# Designing a minibinder against a histidine kinase from Sphingomonadales

The most distinctive feature of this site is a phenylalanine on a target helix, a broad aromatic surface among smaller and more polar neighbours. The target is a histidine kinase from Sphingomonadales, and the sequence shown may be one domain of it. The binder is a 92-residue minibinder. Nothing here was measured in a laboratory: the structures and the effects on binding are all computed, and whether any of these designs really binds is unknown.

Target sequence: MIPSRPILVYEQDRSVLASLKFALTLEGYCVLDGTSAQADPRRAACLIIEQRYGSGDGLGHLKQLRASGCSAPAVLLATNPTRAIRDRADAAGITLVEKPLLTDDLTRALRSVVRQQEAA

Starting design: DKFIEFLDRVLEVISRIAKRIKSGAETTDDDFRDHVKEAKEILEMFMKRLKKIKKKLDNGEEIDDEEKDTLIDAAIAFMKAAKRLEKRFEKA

Predicted complex (target, then binder):
């Protein structure tokens, strides 16, 4: 099988990370922990970023990745996002998915990226 | 206590999923077997975490909100994955 460009997940809780990687792997994606040595943001198909990531500012982390040359599409995961977080995500042009992930919103966002690649 | 009720439901669902995962190991699909193995590893990690939380509750300790939130997030993500894995069993 031809390896797909990976989705990079920026999530610091080990159980959440493992469960999310497993779920996305079952959907057919190649998934890596964004902090692993194999993770190259410049080659990512998509970034999934927890808003509480790192110092508690996942959008700030995305800004840092963009500054270092990462142009991959991104999805922000947030629990009870404030209006400010919604506005920042909109300004960054990225999809915000609210946690808990009871809906298919994350799957739908990722399929949009895959469908674009297939059409090319 | 609503959190304790949630934990009980998570344990019940996890147990049912583990049973289904074991029966699915009879398939000849190598890719499917790799997914079953990964599911078992995640389940073990989850059970260790639940045992630690149960110890805290038995000792009368409180579980902070972040620990509750991450457990809920992990449980929902795993249950979604297990449901998709179950659909593969039905196809086999």
């Amino acid at each position: 099988m031809i390896p797909s460009r990976p989705i990079l997940v920026y999530e610091q809780d080990r159980s959440v990370l493992a469960s999310l990687k497993f779920a996305l792997t079952l959907e057919g994606y190649c998934v890596l922990d964004g902090t692993s040595a194999q993770a190259d943001p410049r080659r990512a198909a998509c970034l999934i970023i927890e808003q509480r990531y790192g110092s508690g500012d996942g959008l700030g982390h995305l800004k840092q990745l963009r500054a270092s040359g990462c142009s991959a599409p991104a999805v922000l995961l947030a629990t009870n996002p404030t209006r400010a977080i919604r506005d920042r995500a909109d300004a960054a042009g990225i999809t915000l998915v609210e946690k808990p992930l009871l809906t298919d919103d994350l799957t739908r966002a990722l399929r949009s990226v895959v469908r674009q690649q297939e059409a090319a | 206590d609503k959190f304790i009720e949630f934990l009980d439901r998570v344990l019940e669902v996890i147990s049912r999923i583990a049973k289904r995962i074991k029966s699915g190991a009879e398939t000849t699909d190598d890719d499917f077997r790799d997914h079953v193995k990964e599911a078992k590893e995640i389940l073990e990690m989850f059970m260790k975490r639940l045992k630690k939380i149960k110890k805290k509750l038995d000792n009368g300790e409180e579980i902070d909100d972040e620990e509750k939130d991450t457990l809920i997030d992990a449980a929902i993500a795993f249950m979604k994955a297990a449901k998709r894995l179950e659909k593969r069993f039905e196809k086999a």

That phenylalanine is the target's F22. In the starting model, the binder reaches it from two helices: E38, A39 and I42 on helix 2, and F78 and A81 on helix 3. Around it lie the target's A18, S19 and L26. Charged target residues sit further out, with D13, R52 and K99 toward one side and E27 on another part of the site. The target's loop residues L101 to D104 complete the surface.

Each variant below is built on the baseline, the best design so far. Its mutations are carried forward only if it becomes the new baseline.

## H35F/D73E/A74Q/R84I

The variant combining H35F, D73E, A74Q and R84I is predicted to be strongly harmful, so the starting design remains the baseline. Before the change, binder H35 packs against target L26, D73 pairs with K99 and touches V16, and R84 pairs with E27. A74 packs on S15 and V16, while its backbone hydrogen-bonds to S19. The variant's model is too uncertain to show what replaces these contacts. One likely contributor is R84I, since isoleucine has no charge to offer E27, but the four mutations cannot be separated.

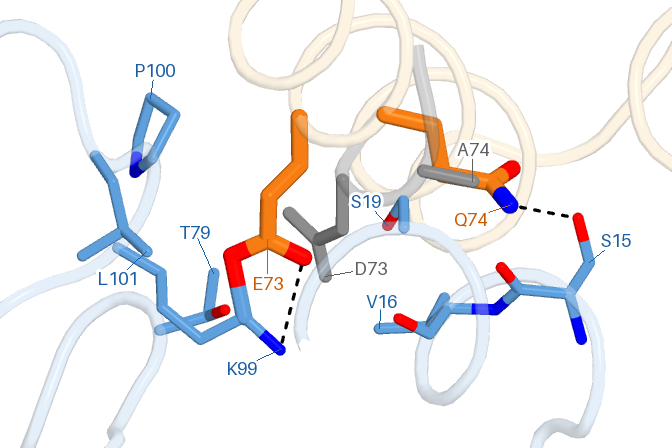
D73E and A74Q on the binder, with the old side chains gray, the new ones orange, and target residues including S15, V16, S19 and K99 blue. The close-ups each come from a single predicted structure, whose polar contacts are dashed; a bond that most other predictions lack is treated as absent in the text.

## D69W/I76F

Pairing D69W with I76F gives a large predicted loss, and neither mutation is kept. In the baseline, D69 forms a salt bridge with the target's R52, and I76 packs on L102. No trustworthy arrangement emerges for the new side chains. Tryptophan is neutral, so the loss of charge opposite R52 probably matters; the part played by the larger ring at position 76 stays open.

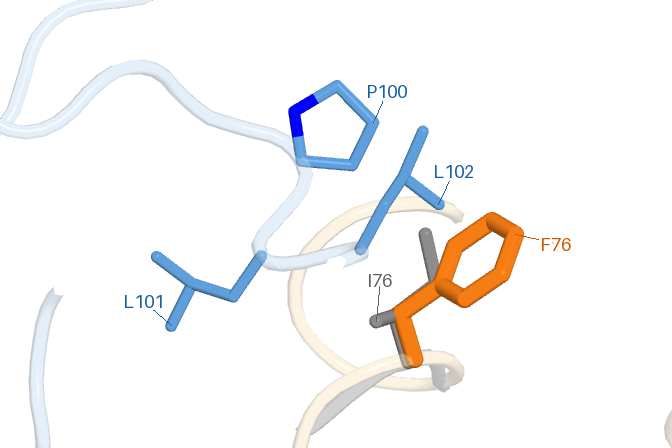
I76F on the binder, beside target residues P100, L101 and L102.

## E38L/K80I

Together, E38L and K80I are expected to hurt, though less severely than the previous sets, and the baseline stands. L38 still packs on the target's F22, as E38 did. At position 80 the change is clearer: K80's side chain hydrogen-bonds to the backbone of L101 and T103, whereas I80 makes only marginal contact with them. R84 also gains a salt bridge with D104 but stops packing on L26. The likeliest weak point is I80, whose hydrocarbon side chain cannot hydrogen-bond.

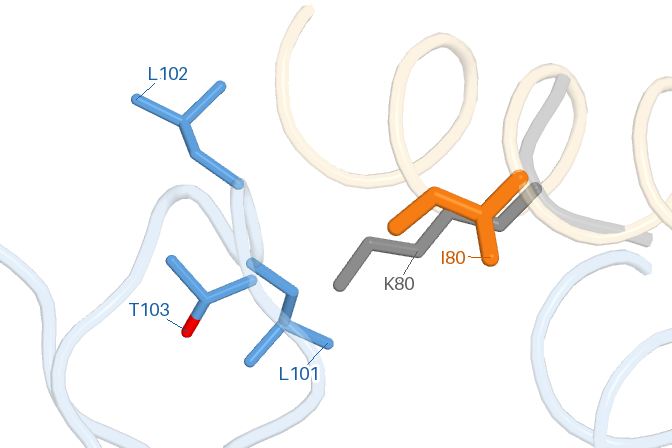
K80I on the binder, facing target residues L101, L102 and T103.

## D73P/I76Q/F78R/A81D

The predicted effect of D73P, I76Q, F78R and A81D is strongly negative, so all four are dropped. The baseline has D73 on V16 and K99, I76 on L102, F78 on F22, and A81 on F22 and A23. The variant's own contacts cannot be read with confidence. F78R and A81D both put charge where nonpolar side chains had met the target's F22, a plausible source of trouble, although proline and glutamine change the same helix.

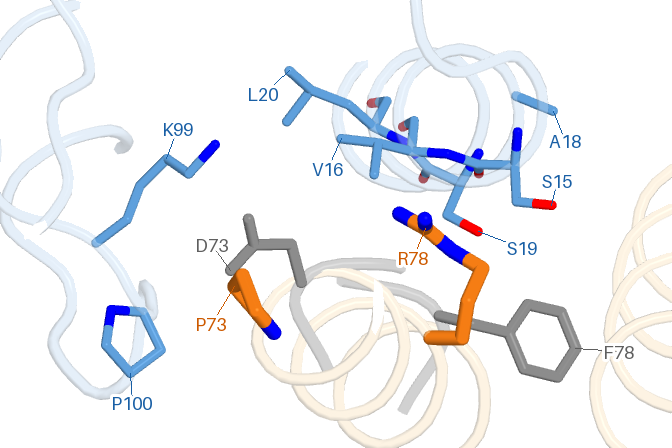
D73P and F78R laid onto the earlier design's pose, near target residues V16, S19, F22's neighbour L20, and K99.

## A39S/I42V/D73M/A74M

With A39S, I42V, D73M and A74M, the prediction is again a large loss, and the starting design is retained. A39 and I42 normally pack on F22, with I42 also touching A18. D73 pairs with K99, and A74 sits against S15 and V16 with its backbone bonded to S19. The new model is too unsettled to assign contacts. Methionine at 73 removes the negative charge that faces K99, which probably contributes, but the blame cannot be divided among the four.

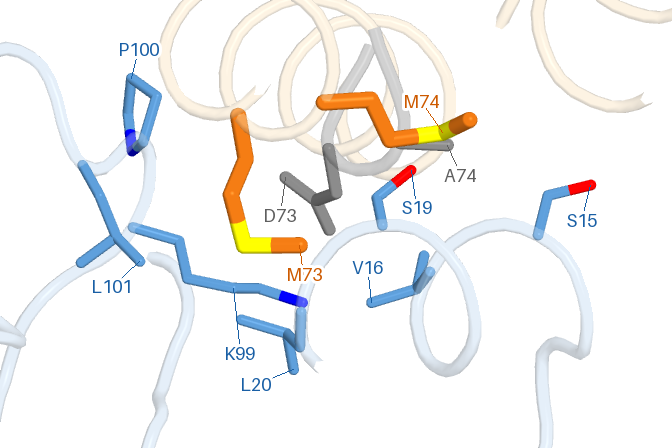
D73M and A74M on the binder, near target residues S15, V16, S19 and K99.

## I42F/D69E/L85I/R88E

This set, I42F, D69E, L85I and R88E, is predicted to be harmful, and the baseline does not change. F42 touches A18 and S19 but gives up I42's contact with F22. E69 keeps the salt bridge with R52 and adds packing on T79, while I85 packs on F22 as well as L26. R88 had hydrogen-bonded to the backbone of L26; E88 has no lasting contact with the target. Elsewhere, H35 gains T25, F46 gains S15, and E38 loses F22. The reversed charge at 88 may explain its lost contact, though not necessarily the whole result.

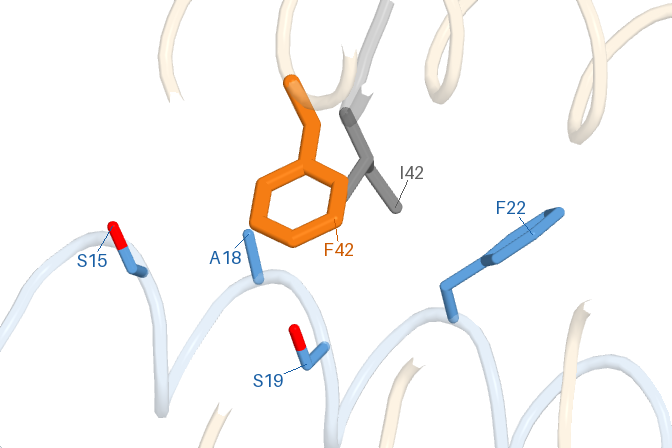
I42F on the binder, near target residues S15, A18, S19 and F22.

## R49S/E66M/A81L/R88K

For R49S, E66M, A81L and R88K, the predicted effect is strongly negative, and none is carried forward. R49 pairs with the target's D13 and hydrogen-bonds to S15, A81 packs on F22 and A23, and R88 bonds to the backbone of L26. E66 makes little contact with R52. The replacements have no reliable modelled position. Serine carries no charge to pair with D13, so R49S is a reasonable suspect, but it is not tested alone.

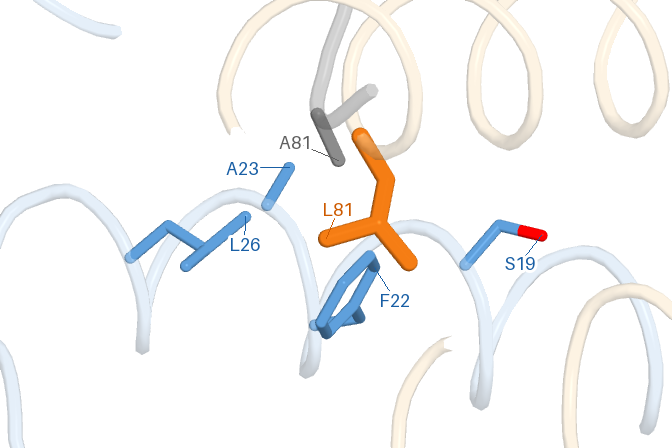
A81L laid onto the earlier design's pose, near target residues S19, F22, A23 and L26.

## E38T/A77T

E38T and A77T together are predicted to be helpful, and this variant becomes the new baseline. T38 keeps the contact with F22. T77 still packs on S19 and now reaches L20 too, probably because threonine is larger than alanine. The surroundings shift as well: H35 gains T25, E66 packs on R52, and D73 hydrogen-bonds to T79. In exchange, D69 loses its salt bridge with R52, D73 its contact with V16, and R84 its packing on L26. The gain belongs to the pair, because neither threonine is isolated.

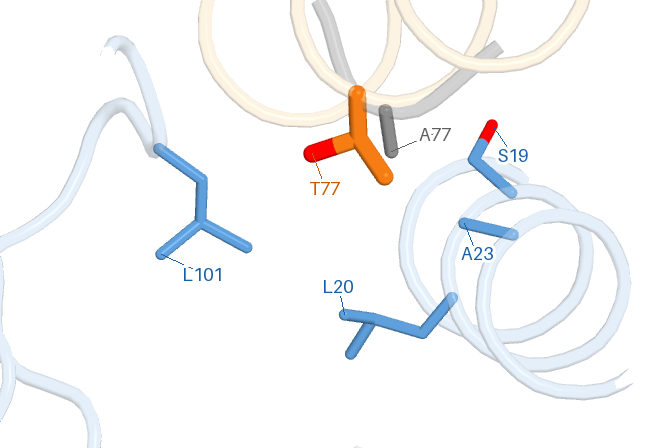
A77T on the binder, near target residues S19, L20, A23 and L101.

## M45L/D73Q/L85I/R88Y

Against the threonine-bearing baseline, M45L, D73Q, L85I and R88Y are expected to hurt, and all are left behind. M45 had packed on R14, S15 and A18; L45 has no lasting contact. Q73 still touches K99 and hydrogen-bonds to it, but being neutral it cannot keep the salt bridge, which may weaken this edge. I85 retains L26 and loses F22, and Y88 no longer reaches the target. H35 moves from L26 to G28, T38 leaves F22, and R49 loses D13, while I21 gains F22.

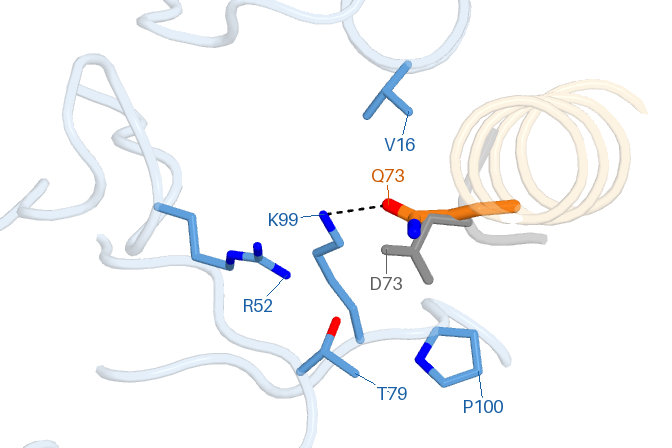
D73Q on the binder, near target residues V16, R52, T79, K99 and P100.

## T38Y/E66D/F78V/A81F

T38Y, E66D, F78V and A81F bring a large predicted loss, so the baseline keeps its original residues. Y38 hydrogen-bonds to K21 and packs on T25 instead of F22. D66 scarcely meets R52. V78 touches S19 and F22, and F81 spreads over F22, A23, E27 and T107. L43 also gains F22, yet M45 loses R14 and S15, and R49 loses D13. More contact at position 81 is therefore not enough; phenylalanine's bulk may disturb the neighbouring fit, though the other mutations could share the cause.

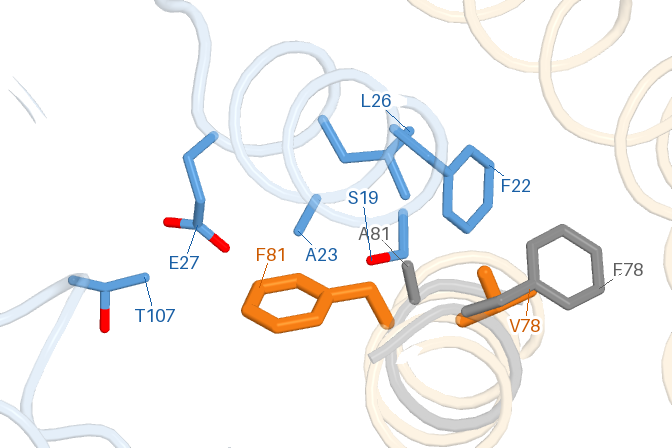
A81F and F78V on the binder, near target residues S19, F22, A23, E27 and T107.

## I17F/K80N/R84K/E90L

The combination of I17F, K80N, R84K and E90L is predicted to help, and all four enter the baseline. N80 keeps a hydrogen bond to the backbone of L101 but gives up K80's bond to T103 and salt bridge with D104. K84 keeps the pairing with E27 and adds one with D104, as its positive charge allows. That exchange may support the gain. E66 stops packing on R52, and neither F17 nor L90 touches the target, so their share is unknown.

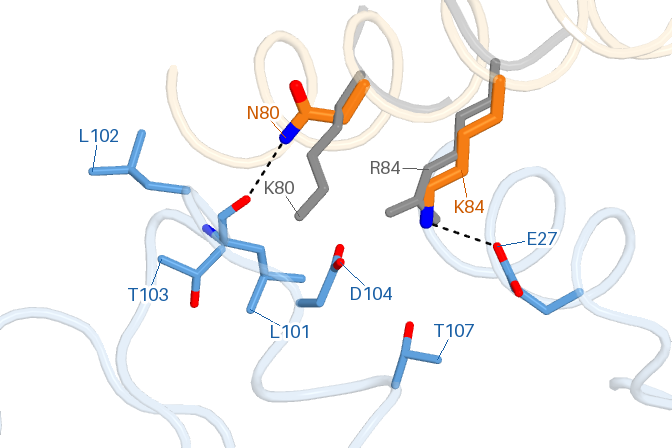
K80N and R84K on the binder, near target residues E27, L101, T103 and D104.

## I42Q/R49N/A74S/N80L

I42Q, R49N, A74S and N80L are together predicted to be strongly harmful, and the baseline is unchanged. They alter I42's packing on A18 and F22, R49's links to D13 and S15, A74's place against S15 and V16, and N80's bond to the backbone of L101. The variant's contacts cannot be resolved. Asparagine at 49 has no charge for D13, and leucine at 80 cannot hydrogen-bond through its side chain, so both are plausible contributors.

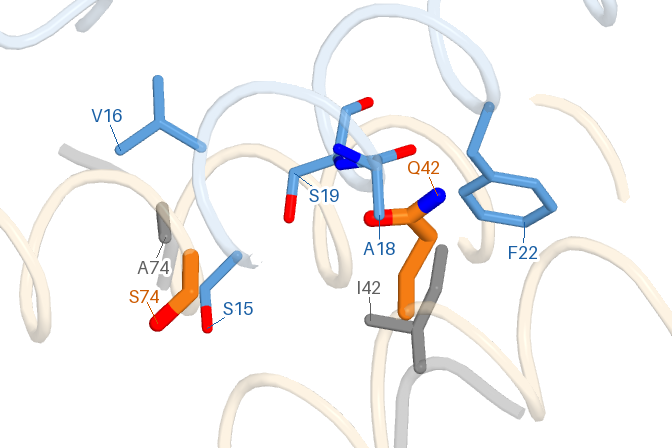
A74S and I42Q laid onto the earlier design's pose, near target residues S15, V16, A18, S19 and F22.

## E66R/T70N

E66R and T70N are predicted to be harmless, with essentially no change, and the baseline retains E66 and T70. N70 preserves the hydrogen bond and packing with D13 and adds contact with V16. R66 packs on R52 and hydrogen-bonds to its backbone, but it also brings two positive charges close together. These favourable and unfavourable features may roughly cancel.

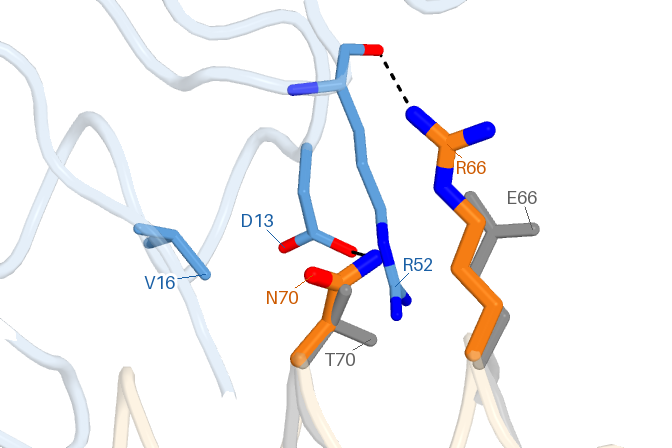
T70N and E66R on the binder, near target residues D13, V16 and R52.

## D69W/F78L

D69W returns here with F78L, and the predicted effect is negative; the baseline stays in place. In this baseline D69 pairs with R52. W69 packs on T79 instead, and with no charge it cannot replace that salt bridge, a likely part of the loss. L78 still packs on F22. Around them, F46 gains S15 and E66 gains R52, but T38 loses F22 and M45 loses R14 and S15.

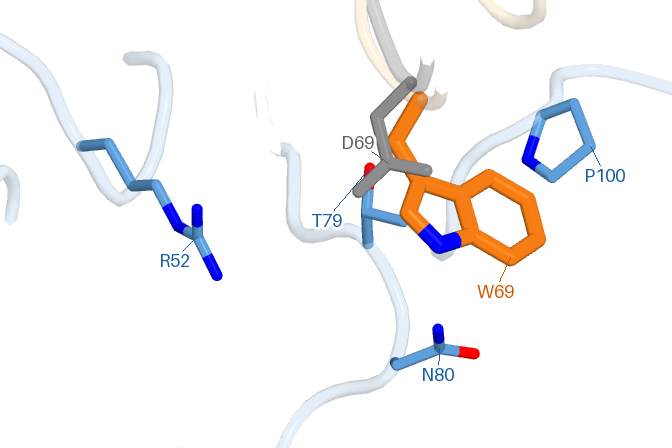
D69W on the binder, near target residues R52, T79 and P100.

## G24Y/D31R/L43I/K51R

G24Y, D31R, L43I and K51R are predicted to be helpful as a group, and all four join the baseline. None of these positions touches the target before or after the change. The only new contact is R88 packing on L26, in addition to its existing bond to that residue's backbone. The contacts do not explain the gain, nor do they show which mutation matters.

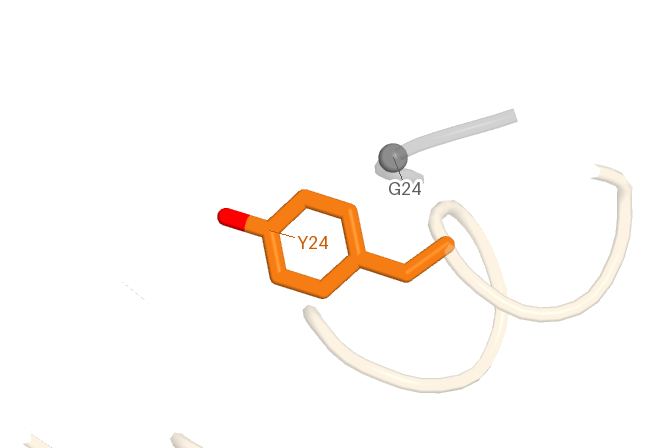
G24Y on the binder, at a position with no target residue close enough to be drawn.

## A39K/D73N/L85Q/R88N

For A39K, D73N, L85Q and R88N, a large loss is predicted, and the baseline holds. K39 touches F22 and L26. N73 packs on P100 but loses the K99 salt bridge and the bond to T79; its missing negative charge probably counts against it. Q85 keeps L26 without F22, and N88 loses its hold on the target. F17 and I43 gain F22, and F46 gains S15, while H35 loses T25 and L26 and T38 loses F22.

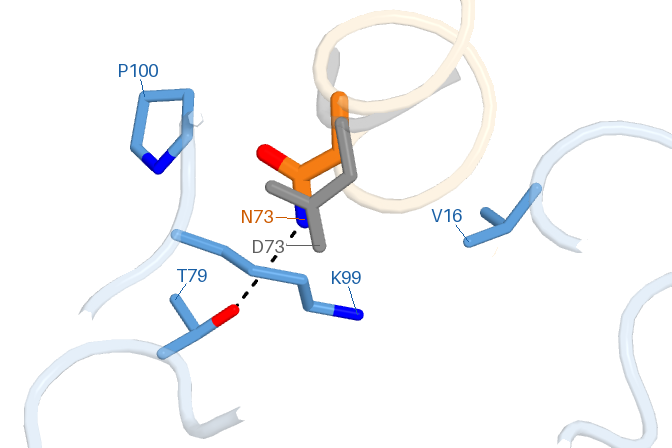
D73N on the binder, near target residues V16, T79, K99 and P100.

## I42V/T70Y/D73E/A74Y

I42V, T70Y, D73E and A74Y are expected to hurt badly, so none is adopted. V42 keeps A18 but not F22. Y70 packs on D13 and R52 without the earlier hydrogen bond. E73 retains its K99 and T79 contacts and adds a salt bridge with R52, while D69 loses its own. Y74 still packs on S15 and V16, but its backbone no longer bonds to S19; tyrosine's much larger side chain may be responsible. I72 also leaves P100.

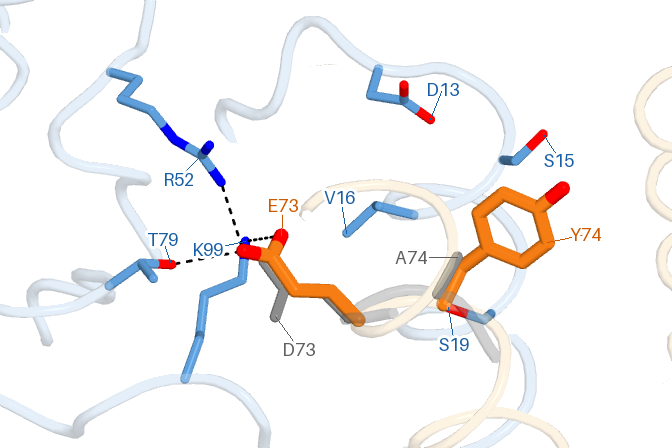
D73E and A74Y on the binder, near target residues S15, V16, S19, R52 and K99.

## M45L/I76R

The pairing of M45L with I76R carries a large predicted loss, and the baseline keeps M45 and I76. L45 only grazes R14, S15 and A18, where M45 packs firmly. R76 still packs on P100 but leaves L102. Placing a charge where isoleucine had met a nonpolar side chain is a plausible cost, although the two mutations are not separated.

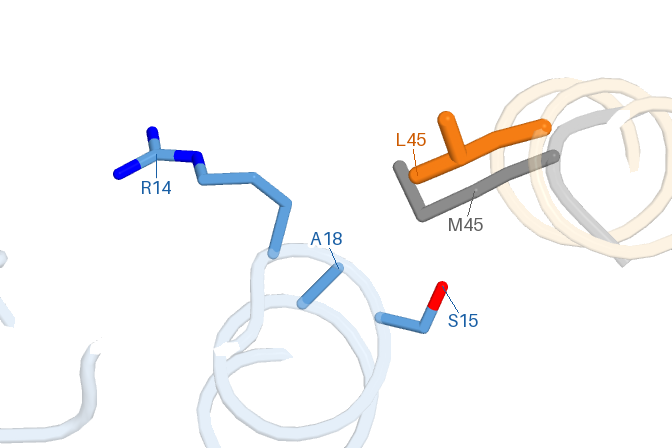
M45L on the binder, near target residues R14, S15 and A18.

## The overall best design

The best design is the baseline formed with G24Y/D31R/L43I/K51R, which also carries E38T/A77T and I17F/K80N/R84K/E90L. Its predicted improvement over the start is large, and its modelled interface is well defined.

Final design: DKFIEFLDRVLEVISRFAKRIKSYAETTDDRFRDHVKTAKEIIEMFMKRLRKIKKKLDNGEEIDDEEKDTLIDAAITFMNAAKKLEKRFLKA

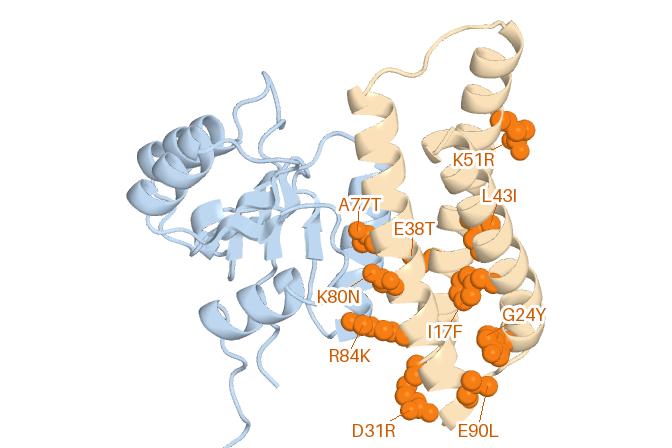
The whole final complex, with the target pale blue, the binder pale orange, and the side chains that differ from the start shown as orange spheres.

## What this target wants from a binder

The predictions favor a mostly nonpolar centre around the target's F22. On the binder, A39, I42, F78, A81 and L85 supply it, with T38 alongside. Position 81 favors a small side chain: leucine, phenylalanine and aspartate all appear in variants with large predicted losses. M45 suits R14, S15 and A18, and leucine loses most or all of that contact both times. T77 adds reach to L20, while I72 and I76 cover the loop near P100 and L102.

Around this centre, charge and hydrogen bonding matter. The predictions favor aspartate at 69 for R52 and at 73 for K99 and T79, arginine at 49 for D13, and lysine at 84 for E27 and D104. Asparagine at 80 and arginine at 88 hold the backbone of L101 and L26. A74 is best left small, since every replacement there accompanies a large predicted loss. T70 serves D13 well; asparagine there is harmless alongside E66R.

What to avoid is charge against F22, neutral side chains opposite R52, K99 or D13, and purely hydrocarbon side chains at 80. Because these mutations came in groups, each is a tendency rather than an isolated effect. Some predicted gains also arise with mutations that never touch the target, so the interface is not the whole story.